Q: The target is a YhcG N-terminal domain-containing protein from Xylanibacter, possibly just one domain of it: MEEVGKYAQPEAQMLIEDLRQIVKQARIHVAATANYELTMMYWHIGERINRDLLGNQRVEYGKQIVTQVATQLQEEYGKRGFETRNIRRMMQFASLFT

The starting binder is a nanobody: EVQLVESGGGLVQPGGSLRLSCAASGRTDSIDIMGWYRQAPGKGRELVAGITPALGMPGYADSVKGRFTISRDNAKNTLYLQMNSLRPEDTAVYYCAFLDDRYGRLTVTDFDYWGQGTLVTVSS

A model of the two together, with the target as the first chain:
Amino acid sequence: MEEVGKYAQPEAQMLIEDLRQIVKQARIHVAATANYELTMMYWHIGERINRDLLGNQRVEYGKQIVTQVATQLQEEYGKRGFETRNIRRMMQFASLFT
Amino acid sequence: EVQLVESGGGLVQPGGSLRLSCAASGRTDSIDIMGWYRQAPGKGRELVAGITPALGMPGYADSVKGRFTISRDNAKNTLYLQMNSLRPEDTAVYYCAFLDDRYGRLTVTDFDYWGQGTLVTVSS
Repeated sequence: MEEVGKYAQPEAQMLIEDLRQIVKQARIHVAATANYELTMMYWHIGERINRDLLGNQRVEYGKQIVTQVATQLQEEYGKRGFETRNIRRMMQFASLFT
Repeated sequence: EVQLVESGGGLVQPGGSLRLSCAASGRTDSIDIMGWYRQAPGKGRELVAGITPALGMPGYADSVKGRFTISRDNAKNTLYLQMNSLRPEDTAVYYCAFLDDRYGRLTVTDFDYWGQGTLVTVSS
């Protein structure tokens, strides 16, 4: 008698599981969309800097430009993501994955 | 110096799945951009998927989008390729490739380290 009364209503359990899937899929989509947009932003930053350096053979000039870009972007948008190493990653990413 | 060893290749039926692994050893502290390439018989090597640890979502060739997933294990310096819904045209030798950033280069034209490859055969 008590064992039968302990089981949740099947329709409520199905509803809760459906709602879990709705929430899970929305959260996955939001995270994927944000990651995609950041990745595309980084690709475009890298590509744009690479285009600016086209034809310039001086490595030191390129390093100076990258440092200036990193400093300016950090001042405007915060240090996270715009460190000099990440700017180089964006340039390398754009050059390897066209 | 970095050494890459692929594993996980084999014979599989169409629609099947395989998971490739690429173990990196040696001086891996400056390794950053990584990718999987494949080369079918008589064809050139083509990009399948690429990833950077710091830049977000991986990139995929159109022919594998939705079927393949690139990932990594940061603790073990291992790169993975999960291949689902395999087709005969996925038959190729699969290579992993790693870029070394220790020299501070601004642009690059190719990866620094390549594995020797693992054969994937999808046969109906």

Where do they meet?

A: The site is mostly helical. It includes the target's basic R85, R88 and R89, polar Q92 and S95, and hydrophobic Y42, F93, L96 and F97. The nanobody reaches it with all three CDR loops and framework residue L47. Numbering is sequential along each chain and follows no antibody scheme. All structures and effects on binding here are computed predictions, plausible perhaps, but not measured.

Q: What does D101V in the binder's CDR3 do?

A: It is predicted to be damaging. D101 forms salt bridges with the target's R85 and R88 and a hydrogen bond to its Q92. Valine's side chain can do neither, which probably explains why the variant has no reliable placement on the target.

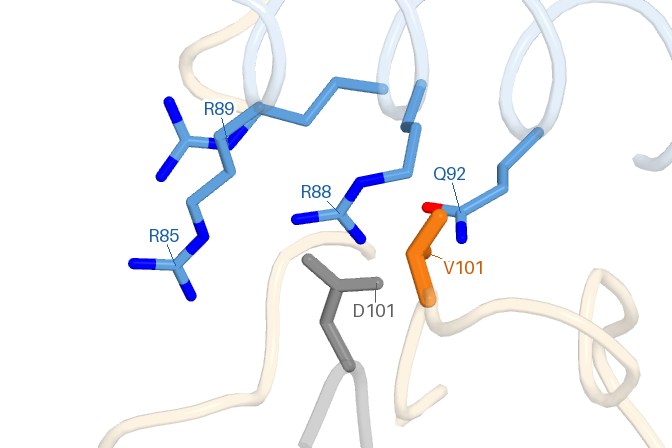
D101V laid onto the parent's pose, with the old side chain in gray, the new one in orange and target residues R85, R88, R89 and Q92 in blue. Dashes in these pictures mark polar contacts in a single prediction; the text goes by what most predictions agree on, which may be fewer bonds.

Q: And T109F, in the same loop?

A: That variant scores below the parent. T109 only grazes the target's L96, and with phenylalanine the binding mode becomes uncertain. The ring may be hard to accommodate, but the contacts do not show why.

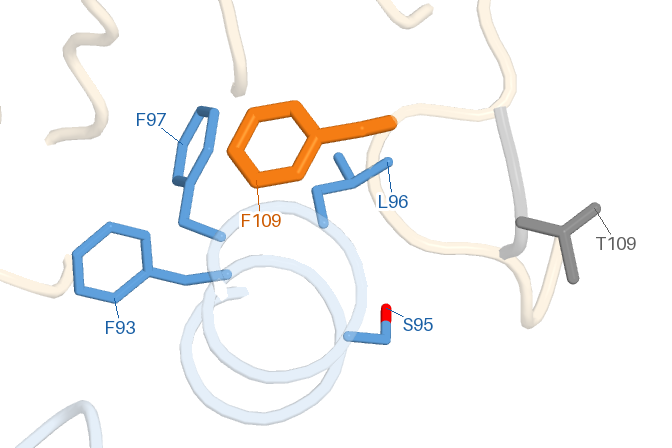
T109F overlaid on the parent's pose, beside target residues F93, S95, L96 and F97.

Q: How does L99F, also in CDR3, fare?

A: It is a predicted gain, and this variant becomes the parent. Phenylalanine rests against the target's Q92, as leucine does. Elsewhere, binder L47 picks up target L96 and binder T107 picks up target S95, while binder I33 and F111 leave target F97 and binder M57 leaves target N35. The larger, flatter side chain may help by resettling the surrounding interface.

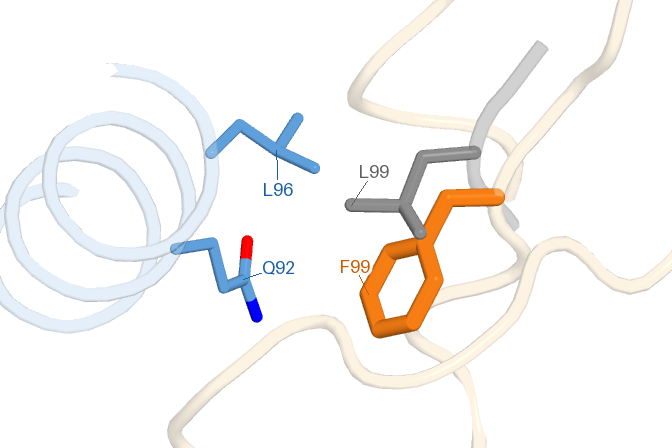
L99F with target residues Q92 and L96.

Q: What about G50E in CDR2?

A: The predicted loss is large. G50 lies at the very edge of contact with the target's F93 and F97, and the glutamate variant cannot be placed with confidence. A charged side chain probably suits this aromatic patch poorly, and there may be little room for it.

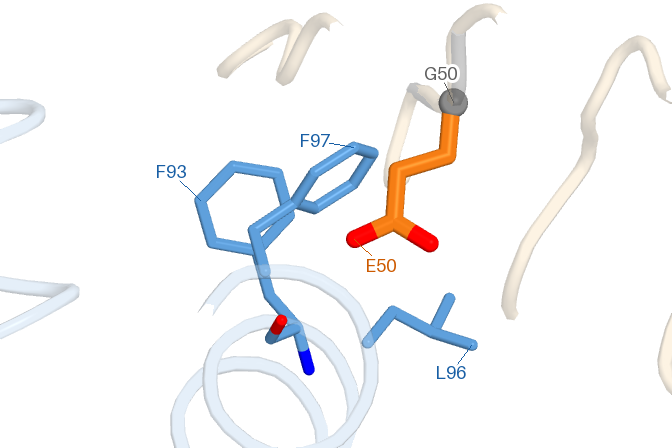
G50E laid onto the parent's pose, near target residues F93, L96 and F97.

Q: Staying in CDR2, what happens with L55S?

A: It scores below the parent. Leucine lies against the target's Y42, N86 and R89, whereas serine merely brushes its N35. Binder T52 and P53 gain some packing, and A54 and L106 lose some. The likely cost is the nonpolar surface that a short, polar serine cannot supply.

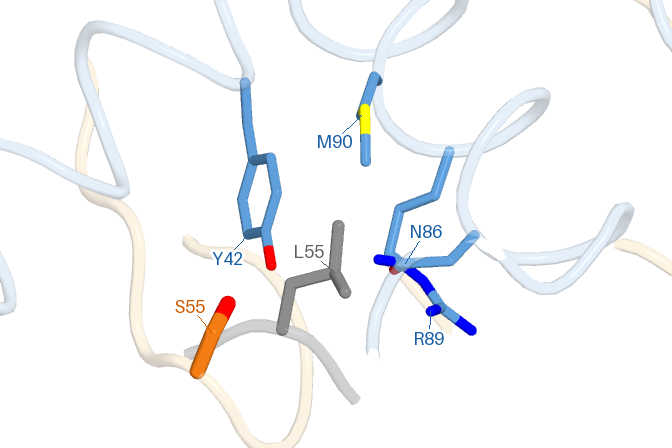
L55S with target residues Y42, N86, R89 and M90.

Q: What is the prediction for D32I in CDR1?

A: This replacement is predicted to be severely damaging. D32 makes salt bridges with the target's R85 and R89 and also leans on R89. With isoleucine, no convincing arrangement of the complex emerges. Putting a branched hydrocarbon beside those arginines presumably leaves their charges without a polar partner.

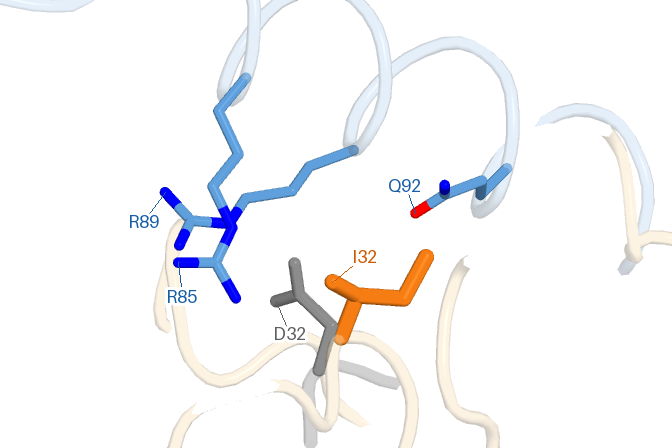
D32I superimposed on the parent's pose, with target residues R85, R89 and Q92.

Q: And T52V in CDR2?

A: It is predicted to be advantageous, so the parent now carries L99F/T52V. Threonine contacts the target's R89, and valine keeps that contact while adding F93. The two side chains are similar in shape, but valine has a methyl in place of the hydroxyl, which should suit an aromatic neighbour. Backbone hydrogen bonds also appear from binder D29 and S30 to target R85, and between binder L106 and target Q92, so the benefit may extend beyond the immediate packing.

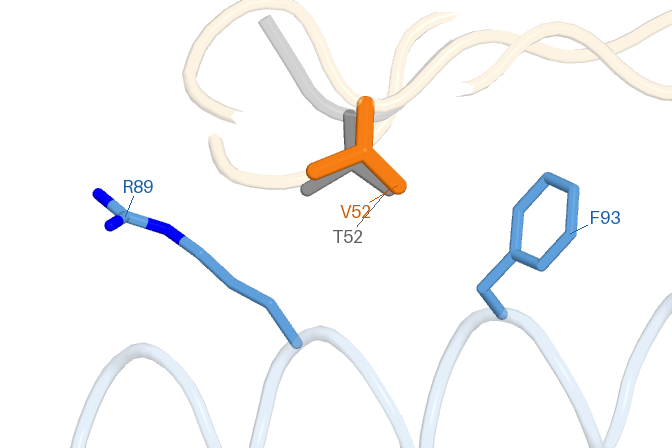
T52V with target residues R89 and F93.

Q: How does V108L in CDR3 compare with that parent?

A: It is predicted to be tolerated, scoring about level, and is not carried forward. Either residue sits against the target's Q92 and L96 and makes a backbone hydrogen bond to its S95. Binder L106 gains contact with target K63, but binder I33 leaves target L96, and the backbone bonds of binder S30 and L106 disappear. The extra carbon brings no evident benefit.

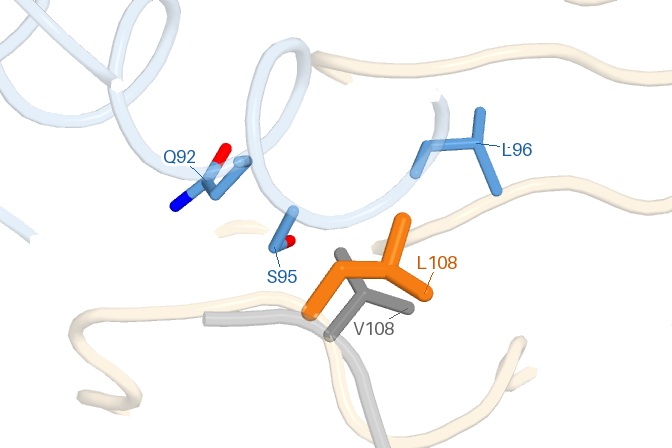
V108L with target residues Q92, S95 and L96.

Q: What about F111W, further along CDR3?

A: There is no clear predicted gain or loss, and the parent keeps F111. Both rings lie on the target's L96, and the variant drops the backbone bond from binder S30 to target R85. Tryptophan finds no new partner, suggesting that phenylalanine already covers what is within reach.

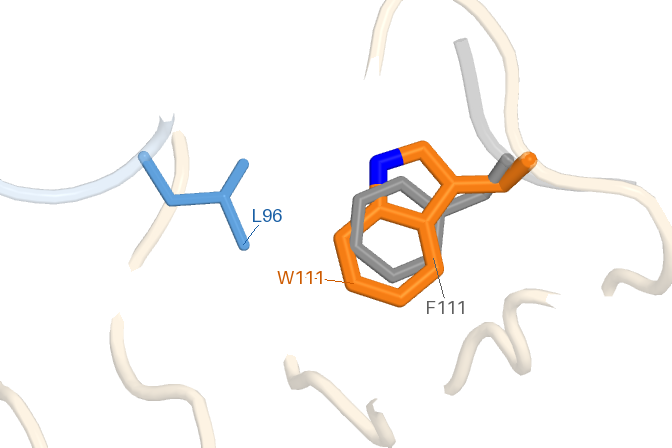
F111W with target residue L96.

Q: What does G104I do in that loop?

A: It scores below the parent. Glycine scarcely meets the target's K63 and R88, while isoleucine packs against both. However, the binder loses the D29 backbone bond to target R85, the D101 hydrogen bond to target Q92 and the L106 contact with target V66. Filling this space seems to disturb more useful interactions.

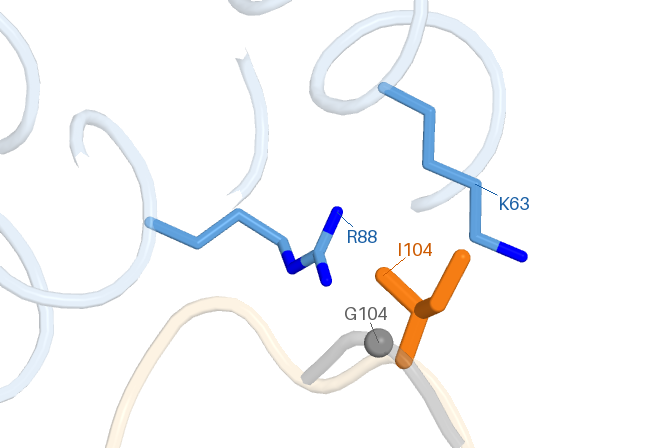
G104I with target residues K63 and R88.

Q: Back in CDR2, how about G50W?

A: That is a predicted loss. Tryptophan settles against the target's F93 and F97, which glycine hardly reaches, and binder I33, F99 and T107 gain contacts too. Yet binder D29 and S30 lose their backbone bonds to target R85, and binder L47 leaves target L96. Since glutamate and tryptophan both score below glycine, the position may need to stay small for the rest of the binder to seat well.

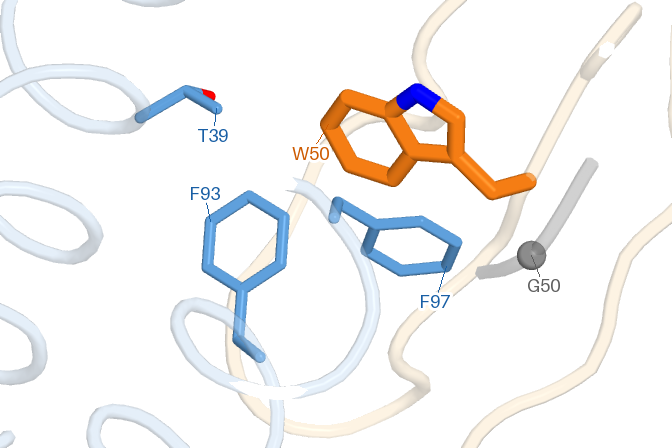
G50W with target residues T39, F93 and F97.

Q: And L106D in CDR3?

A: It is predicted to be damaging. Leucine nestles among the target's G62, V66, R88 and M91. Aspartate retains only M91 of these, along with the backbone-to-backbone bond to target Q92, and binder S30 loses its bond to target R85. Despite the nearby arginine, this spot appears to reward hydrophobic packing over negative charge.

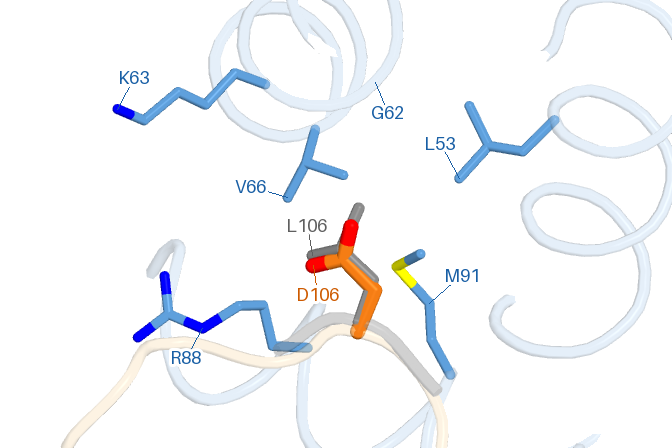
L106D with target residues L53, G62, K63, V66, R88 and M91.

Q: What happens with D32S in CDR1?

A: The replacement is predicted to be tolerated, with about the same result as the parent, which keeps D32. The salt bridges to target R85 and R89 give way to a hydrogen bond with target Q92, and the backbone bond of binder S30 is lost. Taken with D32I, this suggests that a small polar residue matters more here than the charge itself.

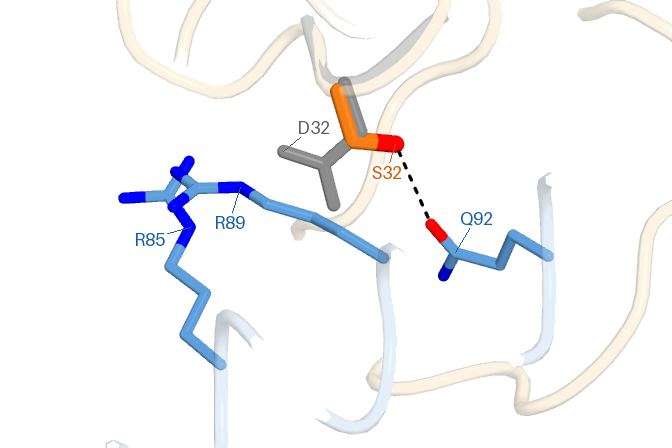
D32S with target residues R85, R89 and Q92.

Q: How does G104P in CDR3 turn out?

A: The variant scores below the parent. Proline presses against the target's R88, which glycine only skims, but binder D29 and S30 lose their bonds to target R85, and binder D101 loses its bond to target Q92. The resemblance to G104I suggests that the loop relies on glycine's small size or backbone freedom.

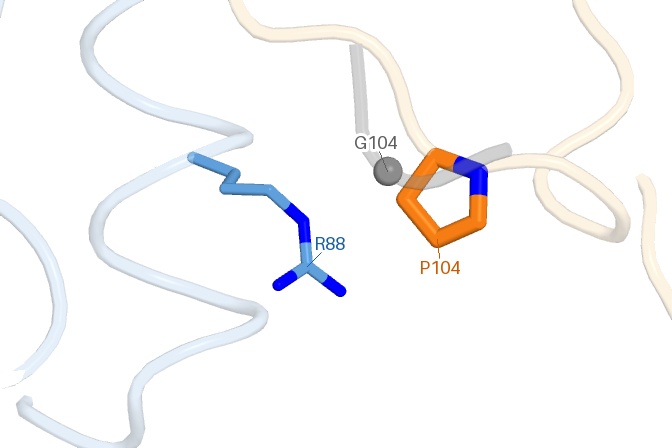
G104P with target residue R88.

Q: What about T107I, in the same loop?

A: It brings a predicted loss. Threonine rests on the target's S95, whereas isoleucine meets its Q57 and the binder shifts. Binder I33, V52 and L55 gain contacts on the target's F93 and F97 patch, but the backbone bonds to target R85 vanish, as does the contact of binder L47 with target L96. The larger, nonpolar residue may draw the binder into a less favorable position.

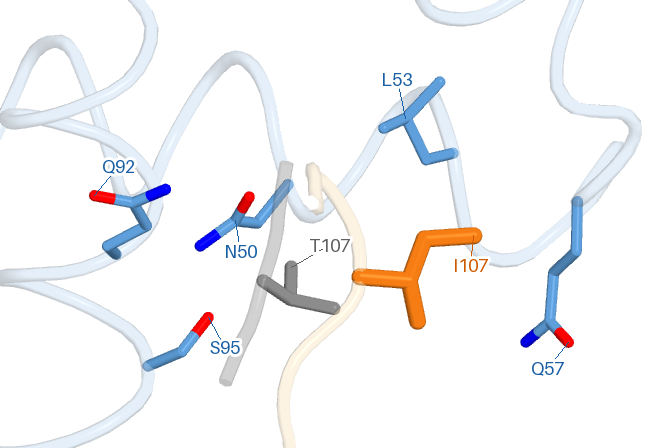
T107I with target residues N50, L53, Q57, Q92 and S95.

Q: And P58I in CDR2?

A: It scores above the parent and is kept. Proline has only glancing contact with the target's F93, and isoleucine is similarly peripheral to its T39 and F93. The new packing comes from the neighbouring binder residue M57, which reaches target W43. Removing proline's backbone constraint may let the loop present that methionine better.

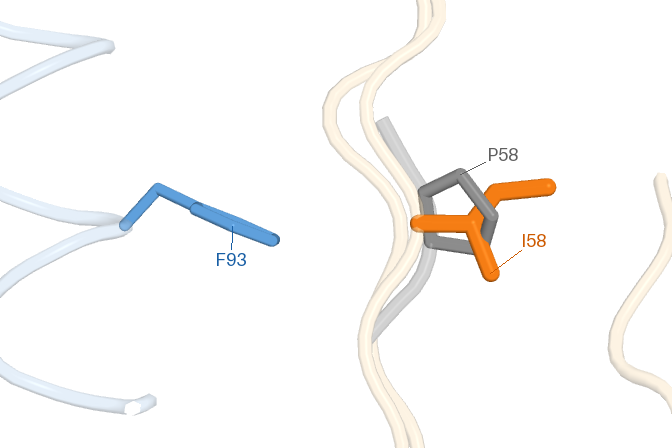
P58I with target residue F93.

Q: Which design comes out best overall?

A: L99F/T52V/P58I scores far above the starting nanobody, and its interface is predicted with moderate confidence. Its sequence is: EVQLVESGGGLVQPGGSLRLSCAASGRTDSIDIMGWYRQAPGKGRELVAGIVPALGMIGYADSVKGRFTISRDNAKNTLYLQMNSLRPEDTAVYYCAFFDDRYGRLTVTDFDYWGQGTLVTVSS

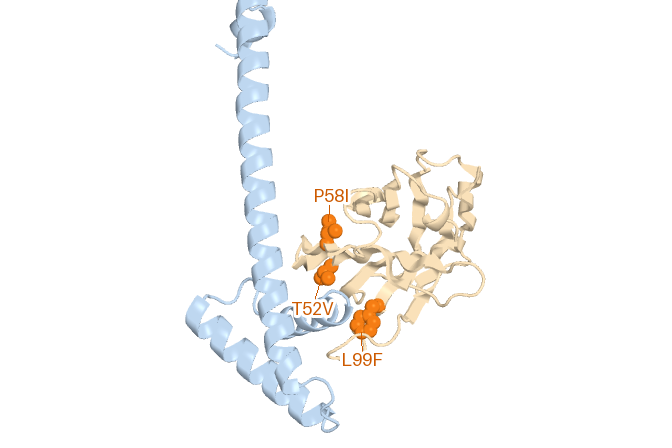
The final complex, with the target in pale blue, the binder in pale orange and the side chains that differ from the start as orange spheres.

Q: So what does this target want from a binder?

A: The predictions favor polar partners for the target's R85, R88 and R89: aspartate at binder position 101, and a small polar residue, aspartate or serine, at 32. Around these they favor hydrophobic packing, with binder V52 on target R89 and F93, L55 and M57 around target Y42, F99 on target Q92, and L106 against target V66 and M91. Binder I33, L47, V108 and F111 cover target L96, and enlarging the last two is merely tolerated. Isoleucine is preferred to proline at binder position 58, perhaps for its effect on the loop.

On the binder, the predictions argue against branched hydrophobic residues at 32 and 101, and against short polar ones at 55 and 106. They also favor keeping glycine at 50 and 104 and threonine at 107 and 109. Added bulk can create contacts and still be a predicted loss, apparently when it costs the hydrogen bonds to the target's R85 or Q92.